# Fitting a nanobody to a PPOX class oxidoreductase

A lone tryptophan sits in a loop of the target, a PPOX class F420-dependent oxidoreductase from Nitrososphaerota. The binder is a 124-residue nanobody, whose variable loops are CDR1, CDR2 and CDR3. All structures here are computed, and so is every verdict on whether a mutation helps or hurts binding; nothing is measured.

Target sequence: MNLNLFNKILDSKTINLTTYRKSGDAVHTPVWVVTDGTLGYVSTSKSAGKVKRIKNNHNAIIAPCTNSGKITGGKIEIKAEVMELSHTDYKIIDKKFKTKYNLLYIIMKFFRQTGSYGKSEIIMLKEK

Starting nanobody: QVQLQESGGGLVQAGGSLRLSCAASGRTSSLDIMGWFRQAPGKEREFVAAVRLSGGSTYYADSVKGRFTISRDNAKNTVFLQMNSLKPEDTAVYYCAGFTVRFVGDVLDEVTYWGKGTQVTVSS

Folding the sequences together gives this model.
């Protein structure tokens, strides 16, 4: 199987998503990610910071990382966009998260009950 | 640093009921969620039910909804699984599980504790 670095990173359990403030300062955030084979999708329930940063600057870096954010492999520059999804698109992405993270996804949803269900932001990750 | 002890397993006829208990000891203040899993012969361990120790919210596998009820002792570190309308398909070793949950950004970093398991056998 000849997977490129982008797809290899998206198969990781946790990735470091680097986004930029207007000042140019980098902000590193560990995130969970799923893929449809072409694009990456990150679900965030309340991170106004990364959503705002991506709306202002679509340039980002991804790399595999530990759950604490420590990078464990090669980085790649990518484009990130904040998307609003239809109800159908959301269900497809949610199922991918359930498949990839199974028990951990159940725990995550269970622990983060407050208001999160209807208002997720999806960040789409694309190769440059 | 957390020990989990199940009790209440046994042999029961189909249609009957059993109540499982799980007592947690040790550094139990770190636990956020307790729950039950089961493993039937030749099958993978599967989720049954869980309860959030803060607030008491519950979650159930589809195969047990309406038949099983998870609850907790408010004094603290014991959870119960009331199993009604038991079927032969419910025959399994039932494991108590405890989870310490931390979020780092949008990801979950968790520690899982398992009990030794208790056998439930449902005869037809």
């Amino acid at each position: 199987m000849n997977l490129n670095l982008f797809n290899k990173i998206l198969d990781s359990k946790t990735i470091n998503l680097t986004t930029y403030r207007k000042s140019g300062d980098a902000v590193h955030t560990p995130v969970w990610v799923v893929t449809d084979g072409t694009l990456g999708y990150v679900s965030t329930s309340k991170s106004a910071g990364k959503v705002k940063r991506i709306k202002n600057n679509h340039n980002a870096i991804i790399a595999p990382c530990t759950n604490s954010g420590k990078i464990t492999g090669g980085k790649i520059e990518i484009k990130a966009e904040v998307m609003e999804l239809s109800h159908t698109d959301y269900k497809i992405i949610d199922k991918k998260f359930k498949t990839k993270y199974n028990l951990l996804y159940i725990i995550m949803k269970f622990f983060r009950q407050t208001g999160s269900y209807g208002k997720s932001e999806i960040i789409m990750l694309k190769e440059k | 640093q957390v020990q989990l002890q199940e009790s209440g397993g046994g042999l029961v006829q189909a249609g009957g009921s059993l109540r499982l208990s799980c007592a947690a000891s040790g550094r139990t203040s770190s636990l956020d969620i307790m729950g039950w899993f089961r493993q039937a012969p030749g099958k993978e361990r599967e989720f049954v039910a869980a309860v959030r120790l803060s607030g008491g919210s519950t979650y159930y596998a589809d195969s047990v909804k309406g038949r099983f009820t998870i609850s907790r002792d408010n004094a603290k570190n014991t959870v119960f699984l009331q199993m009604n309308s038991l079927k032969p398909e419910d025959t399994a070793v039932y494991y108590c599980a405890g989870f310490t949950v931390r979020f780092v950004g949008d990801v979950l970093d968790e520690v899982t504790y398992w009990g030794k398991g208790t056998q439930v056998t449902v005869s037809s």

Residues are numbered sequentially along each chain. Each round mutates the nanobody's parent sequence, the best design so far, and is compared with it.

## Round 1: R52Y and L108R

R52Y lies in CDR2 and L108R in CDR3. The starting nanobody cannot be placed reliably on the target, so neither old residue has known partners. The pair comes out behind in the prediction and is dropped. Placement stays uncertain, leaving no contacts to explain why.

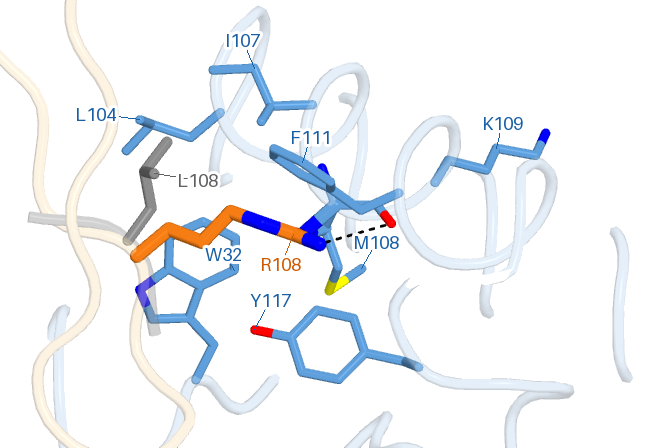
L108R near target Trp32, Leu104 and Met108, with the old side chain gray, the new one orange and target residues blue. Only one of the repeated predictions is pictured each time, with dashes for its possible hydrogen bonds; only those that persist from model to model count as bonds in the text.

## Round 2: A50Y and S57R

A50Y and S57R enlarge two small CDR2 residues whose partners are likewise unknown. Predicted binding is about the same. The model still finds no dependable orientation, and the parent sequence stays.

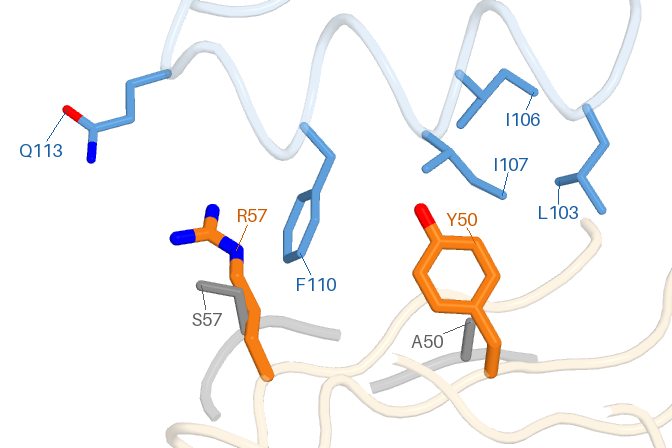
A50Y and S57R near target Leu103, Ile106 and Phe110.

## Round 3: F103R

F103R exchanges a CDR3 aromatic ring, with no assignable contacts, for a long, positive side chain. The calculation favors it, and it is carried forward.

A defined complex now emerges. Binder Arg103 lies against target Met108 and Phe111 and hydrogen-bonds to target Tyr117, despite the like charge of target Arg112 nearby. Arginine may suit this spot because its hydrocarbon stem can cover nonpolar groups while its tip remains polar.

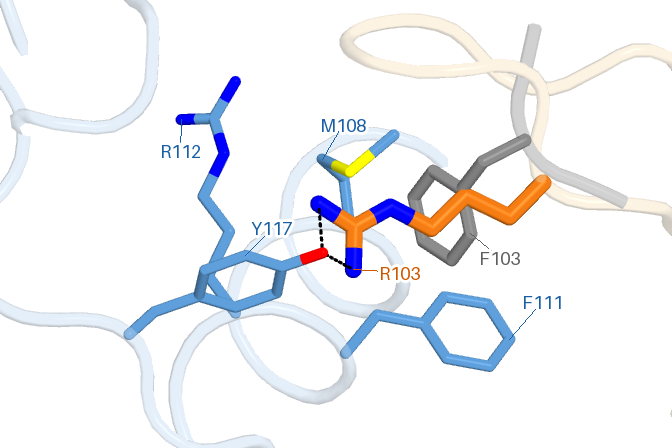
F103R with target Met108, Phe111, Arg112 and Tyr117.

## Round 4: A50M and E110L

A50M replaces a CDR2 alanine touching target Leu103. E110L replaces a CDR3 glutamate that touches target Leu104 and forms a salt bridge with target Lys13. Together they are expected to help, and both enter the parent sequence.

Binder Met50 reaches target Ile106, Ile107 and Phe110, while binder Leu110 meets target Leu104 and Ile107. Binder Ile33 gains target Phe110 and Phe111, and binder Arg52 gains a hydrogen bond to target Thr114. Better coverage of this hydrophobic helical surface probably outweighs the losses, which include the salt bridge and the Tyr117 bond. Neither mutation can be credited alone.

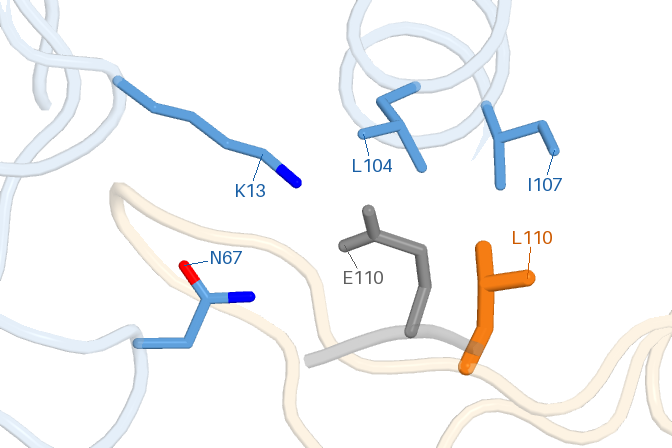
E110L with target Lys13, Asn67, Leu104 and Ile107.

## Round 5: T58S

T58S removes a methyl group from a CDR2 residue that only grazes target Phe110. The prediction is essentially unchanged, so threonine stays. Serine grazes the same ring, suggesting that the methyl contributes little.

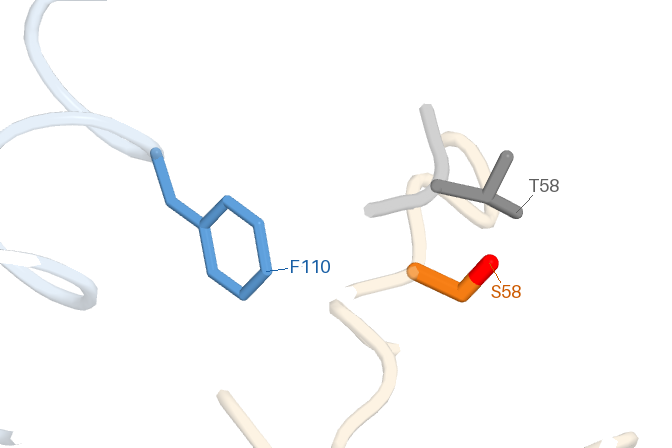
T58S beside target Phe110.

## Round 6: V107Q and L108F

V107Q and L108F alter neighbors in CDR3. The valine rests on target Pro30, Val31 and Trp32, and the leucine spans target Trp32, Leu104, Ile107 and Met108. The calculation disfavors the pair, which is discarded.

Binder Gln107 hydrogen-bonds to target Thr14, Trp32 and the Asn67 backbone but leaves Val31. Binder Phe108 touches only target Met108 and Phe111. The new hydrogen bonds apparently cannot repay the loss of a close nonpolar fit between tryptophan and helix.

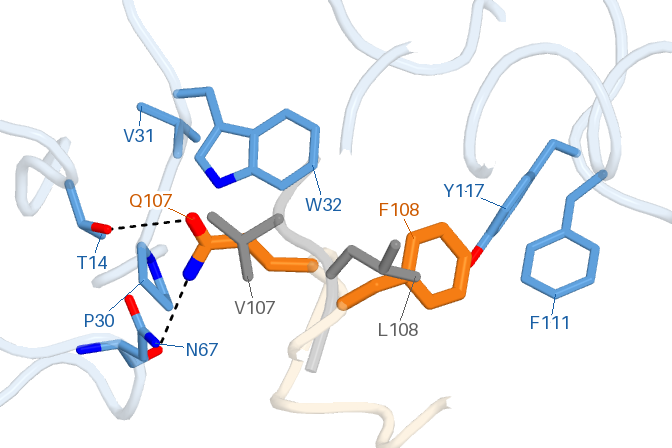
V107Q and L108F with target Thr14, Pro30, Val31, Trp32, Asn67 and Phe111.

## Round 7: L110R

L110R puts a charge in place of the CDR3 leucine touching target Leu104 and Ile107. Predicted binding is weaker, and leucine is retained.

The arginine keeps target Leu104 but loses Ile107, which binder Phe99 also releases. A charged group is probably a poor match here, since it is costly to strip of water and the hydrocarbon surface offers no compensation.

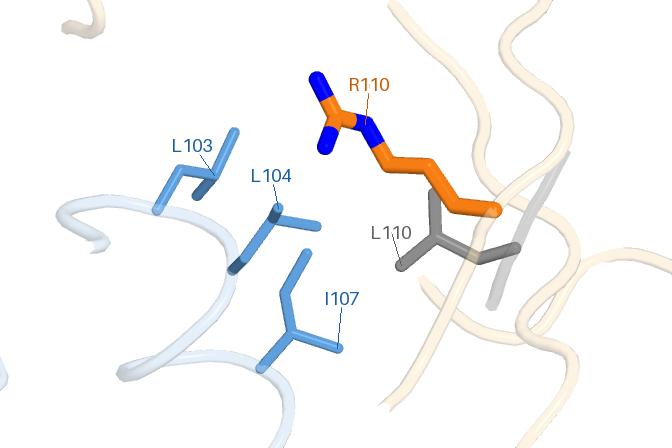
L110R with target Leu103, Leu104 and Ile107.

## Round 8: M50K and T58V

In CDR2, M50K replaces the methionine covering target Ile106, Ile107 and Phe110, and T58V replaces the threonine skimming that phenylalanine. The variant falls far behind in the prediction and is set aside.

The nanobody no longer has a reliable placement. Burying lysine's charge against the hydrophobic helix is the likelier cause, although the valine's effect is not tested separately.

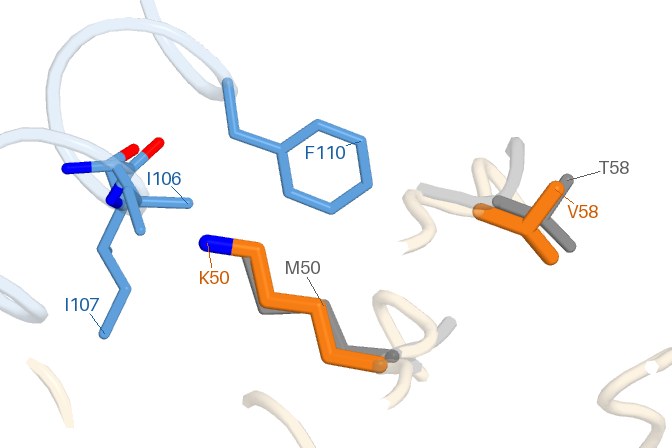
M50K and T58V with target Ile106, Ile107 and Phe110.

## Round 9: I33D and R52L

I33D changes the CDR1 isoleucine touching target Ile107, Phe110 and Phe111. R52L changes the CDR2 arginine that contacts both rings and hydrogen-bonds to target Thr114. These mutations are expected to hurt badly, and neither is kept.

Again the complex becomes uncertain. An aspartate facing nonpolar side chains is a plausible culprit, but losing the arginine may contribute.

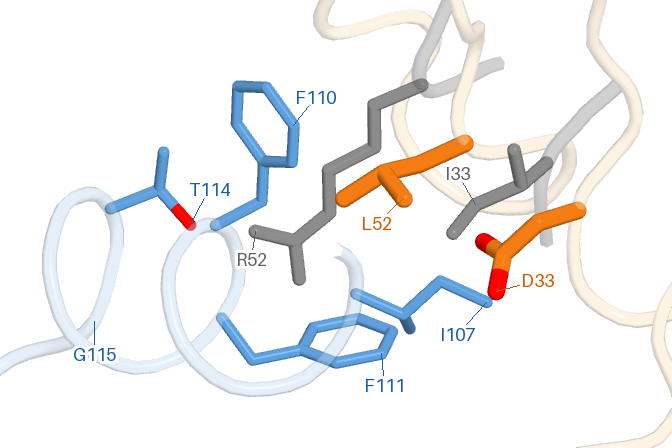
I33D and R52L with target Ile107, Phe110, Phe111 and Thr114.

## Round 10: R52S and Y59L

R52S shortens that same arginine, and Y59L replaces a CDR2 tyrosine lying against target Ile106 and Phe110. The pair comes out about level in the prediction, so the parent sequence stands.

Both new residues touch only target Phe110, while binder Arg103 picks up target Tyr117. The Thr114 hydrogen bond thus seems dispensable, which points more toward the aspartate in round 9.

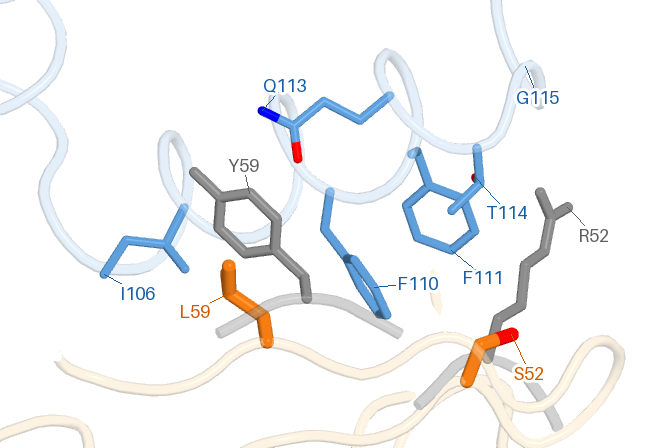
R52S and Y59L with target Ile106, Phe110, Phe111 and Thr114.

## Round 11: V51F and V104N

V51F enlarges a CDR2 valine that brushes target Phe110. V104N makes a CDR3 residue polar where it touches target Phe111. Predicted binding is much stronger, and both mutations are carried forward.

Binder Phe51 still only brushes the ring, but binder Asn104 hydrogen-bonds to the backbone of target Asn67. Binder Val107 also gains Asn67, and binder Arg103 regains target Met108. The new bond may anchor CDR3 to this target loop, though a contribution from the phenylalanine cannot be excluded.

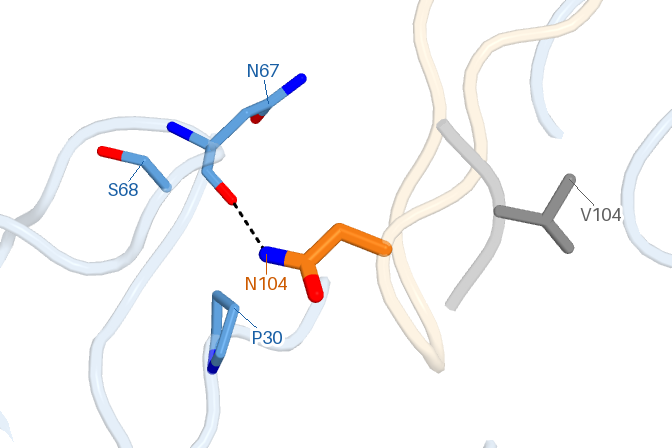
V104N with target Pro30, Asn67 and Ser68, the old binder laid onto the new pose.

## Round 12: N104Q

N104Q adds one methylene to the side chain bonded to the target's Asn67 backbone. The calculation disfavors it, so asparagine stays.

Glutamine bonds to the backbone of target Ser68 instead. Binder Arg103 loses target Met108 and Phe111, and binder Leu108 loses target Leu104. The amide is the same, so its longer reach probably pulls CDR3 out of register.

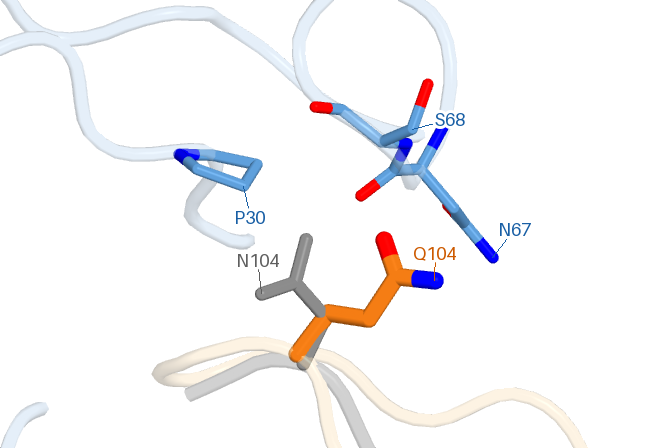
N104Q with target Pro30, Asn67 and Ser68.

## Round 13: D32T and I33V

In CDR1, D32T replaces an aspartate with no steady target contact, and I33V trims the isoleucine touching target Phe110 and Phe111. This variant comes out ahead in the prediction and becomes the parent sequence.

Binder Val33 keeps both rings, and binder Thr32 lightly touches target Phe111. Removing a charge beside an aromatic patch may help, but the contacts change too little to explain the gain.

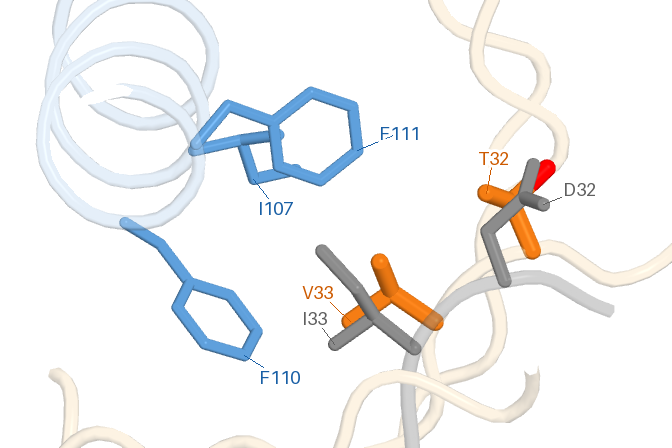
D32T and I33V with target Ile107, Phe110 and Phe111.

## Round 14: S57A and D106N

S57A alters a CDR2 serine at the edge of target Phe110. D106N neutralizes a CDR3 aspartate that hydrogen-bonds to target Thr44 and forms salt bridges with target Lys50 and Arg112. Predicted binding is far weaker, and the pair is dropped.

Binder Ala57 settles against the phenylalanine, whereas binder Asn106 makes only glancing contacts. Asparagine has nearly aspartate's shape, so the missing negative charge is the likely reason.

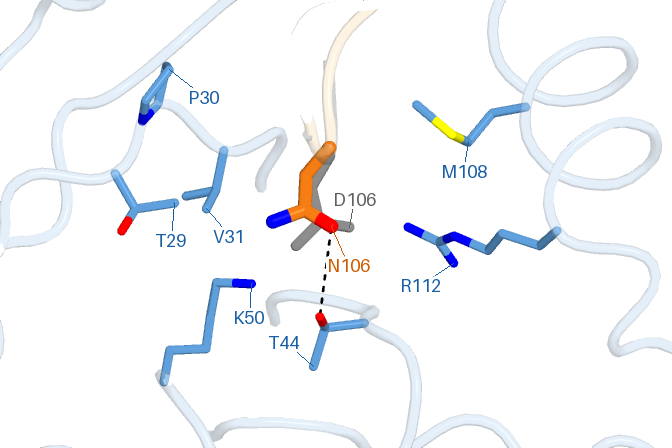
D106N with target Thr44, Lys50, Arg112 and neighboring residues.

## Round 15: N104S and V107A

N104S shortens the CDR3 asparagine bonded to the target's Asn67 backbone. V107A shrinks the valine touching target Pro30, Val31, Trp32 and Asn67. The calculation strongly disfavors the combination, and it is not kept.

Serine preserves the hydrogen bond, but alanine retains only target Trp32. Binder Asp106 gains contacts with target Pro30 and Val31, while binder Arg103 loses target Phe111. Lost packing at binder position 107 probably matters most, though the serine may share responsibility.

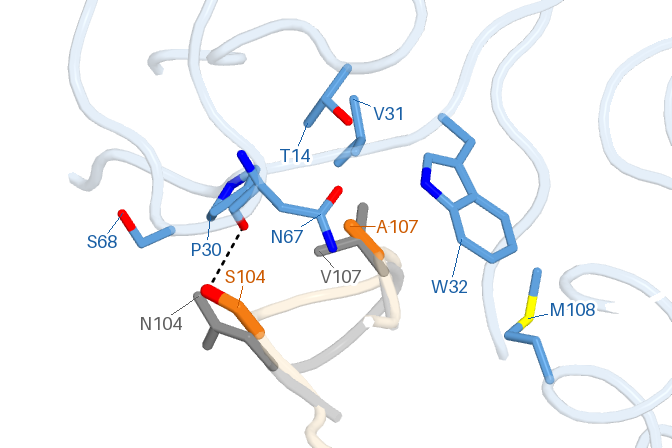
N104S and V107A with target Pro30, Val31, Trp32, Asn67 and Ser68.

## Round 16: M50A and N104V

M50A and N104V restore two starting residues, removing the methionine on target Ile106, Ile107 and Phe110 and the asparagine bonded to target Asn67. The reversal is expected to hurt greatly, so the parent sequence stays.

Binder Ala50 reaches only target Phe110, and binder Val104, whose side chain cannot hydrogen-bond, merely skims target Pro30, Asn67 and Ser68. Helix packing and loop anchoring both appear to suffer, in unknown shares.

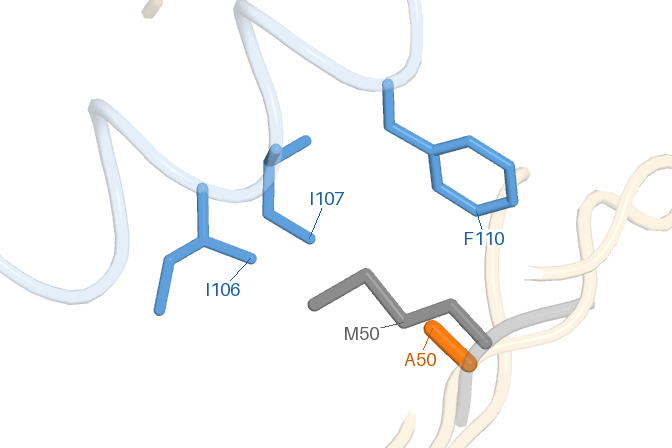
M50A with target Ile106, Ile107 and Phe110.

## The resulting design

The best design is that of round 13, carrying D32T, I33V, A50M, V51F, F103R, V104N and E110L. Its predicted binding is far stronger than the starting nanobody's, and its interface is modelled with confidence.

Final nanobody: QVQLQESGGGLVQAGGSLRLSCAASGRTSSLTVMGWFRQAPGKEREFVAMFRLSGGSTYYADSVKGRFTISRDNAKNTVFLQMNSLKPEDTAVYYCAGFTVRRNGDVLDLVTYWGKGTQVTVSS

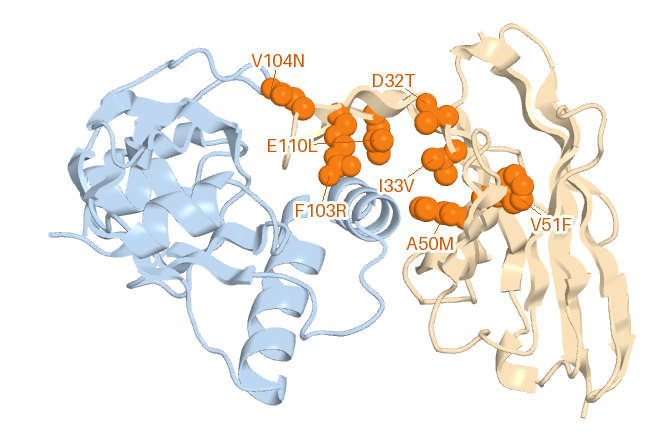
The whole final complex, with the target pale blue, the binder pale orange and side chains that differ from the start as orange spheres.

## What this target wants

The predictions favor nonpolar coverage of the target's helical surface at Leu103, Leu104, Ile106, Ile107, Met108, Phe110 and Phe111. The binder supplies it through Val33, Met50, Phe99, Val101, Leu108 and Leu110, aided by framework Phe37 and Phe47. Binder Val107 and Leu108 also fit against target Trp32, and arginine is preferred to phenylalanine at binder position 103.

Polar groups are favored where they have well-placed partners: binder Asp106 between target Thr44, Lys50 and Arg112, and binder Asn104 at the backbone of target Asn67. Binder positions 52, 58 and 59 appear more forgiving.

The calculations argue against charge at binder position 110 and against lengthening binder Asn104. With less certainty, because these mutations come in pairs, they also disfavor charge at binder positions 33 and 50, neutralizing Asp106, shrinking Met50 or Val107, and enlarging the Val107–Leu108 pair.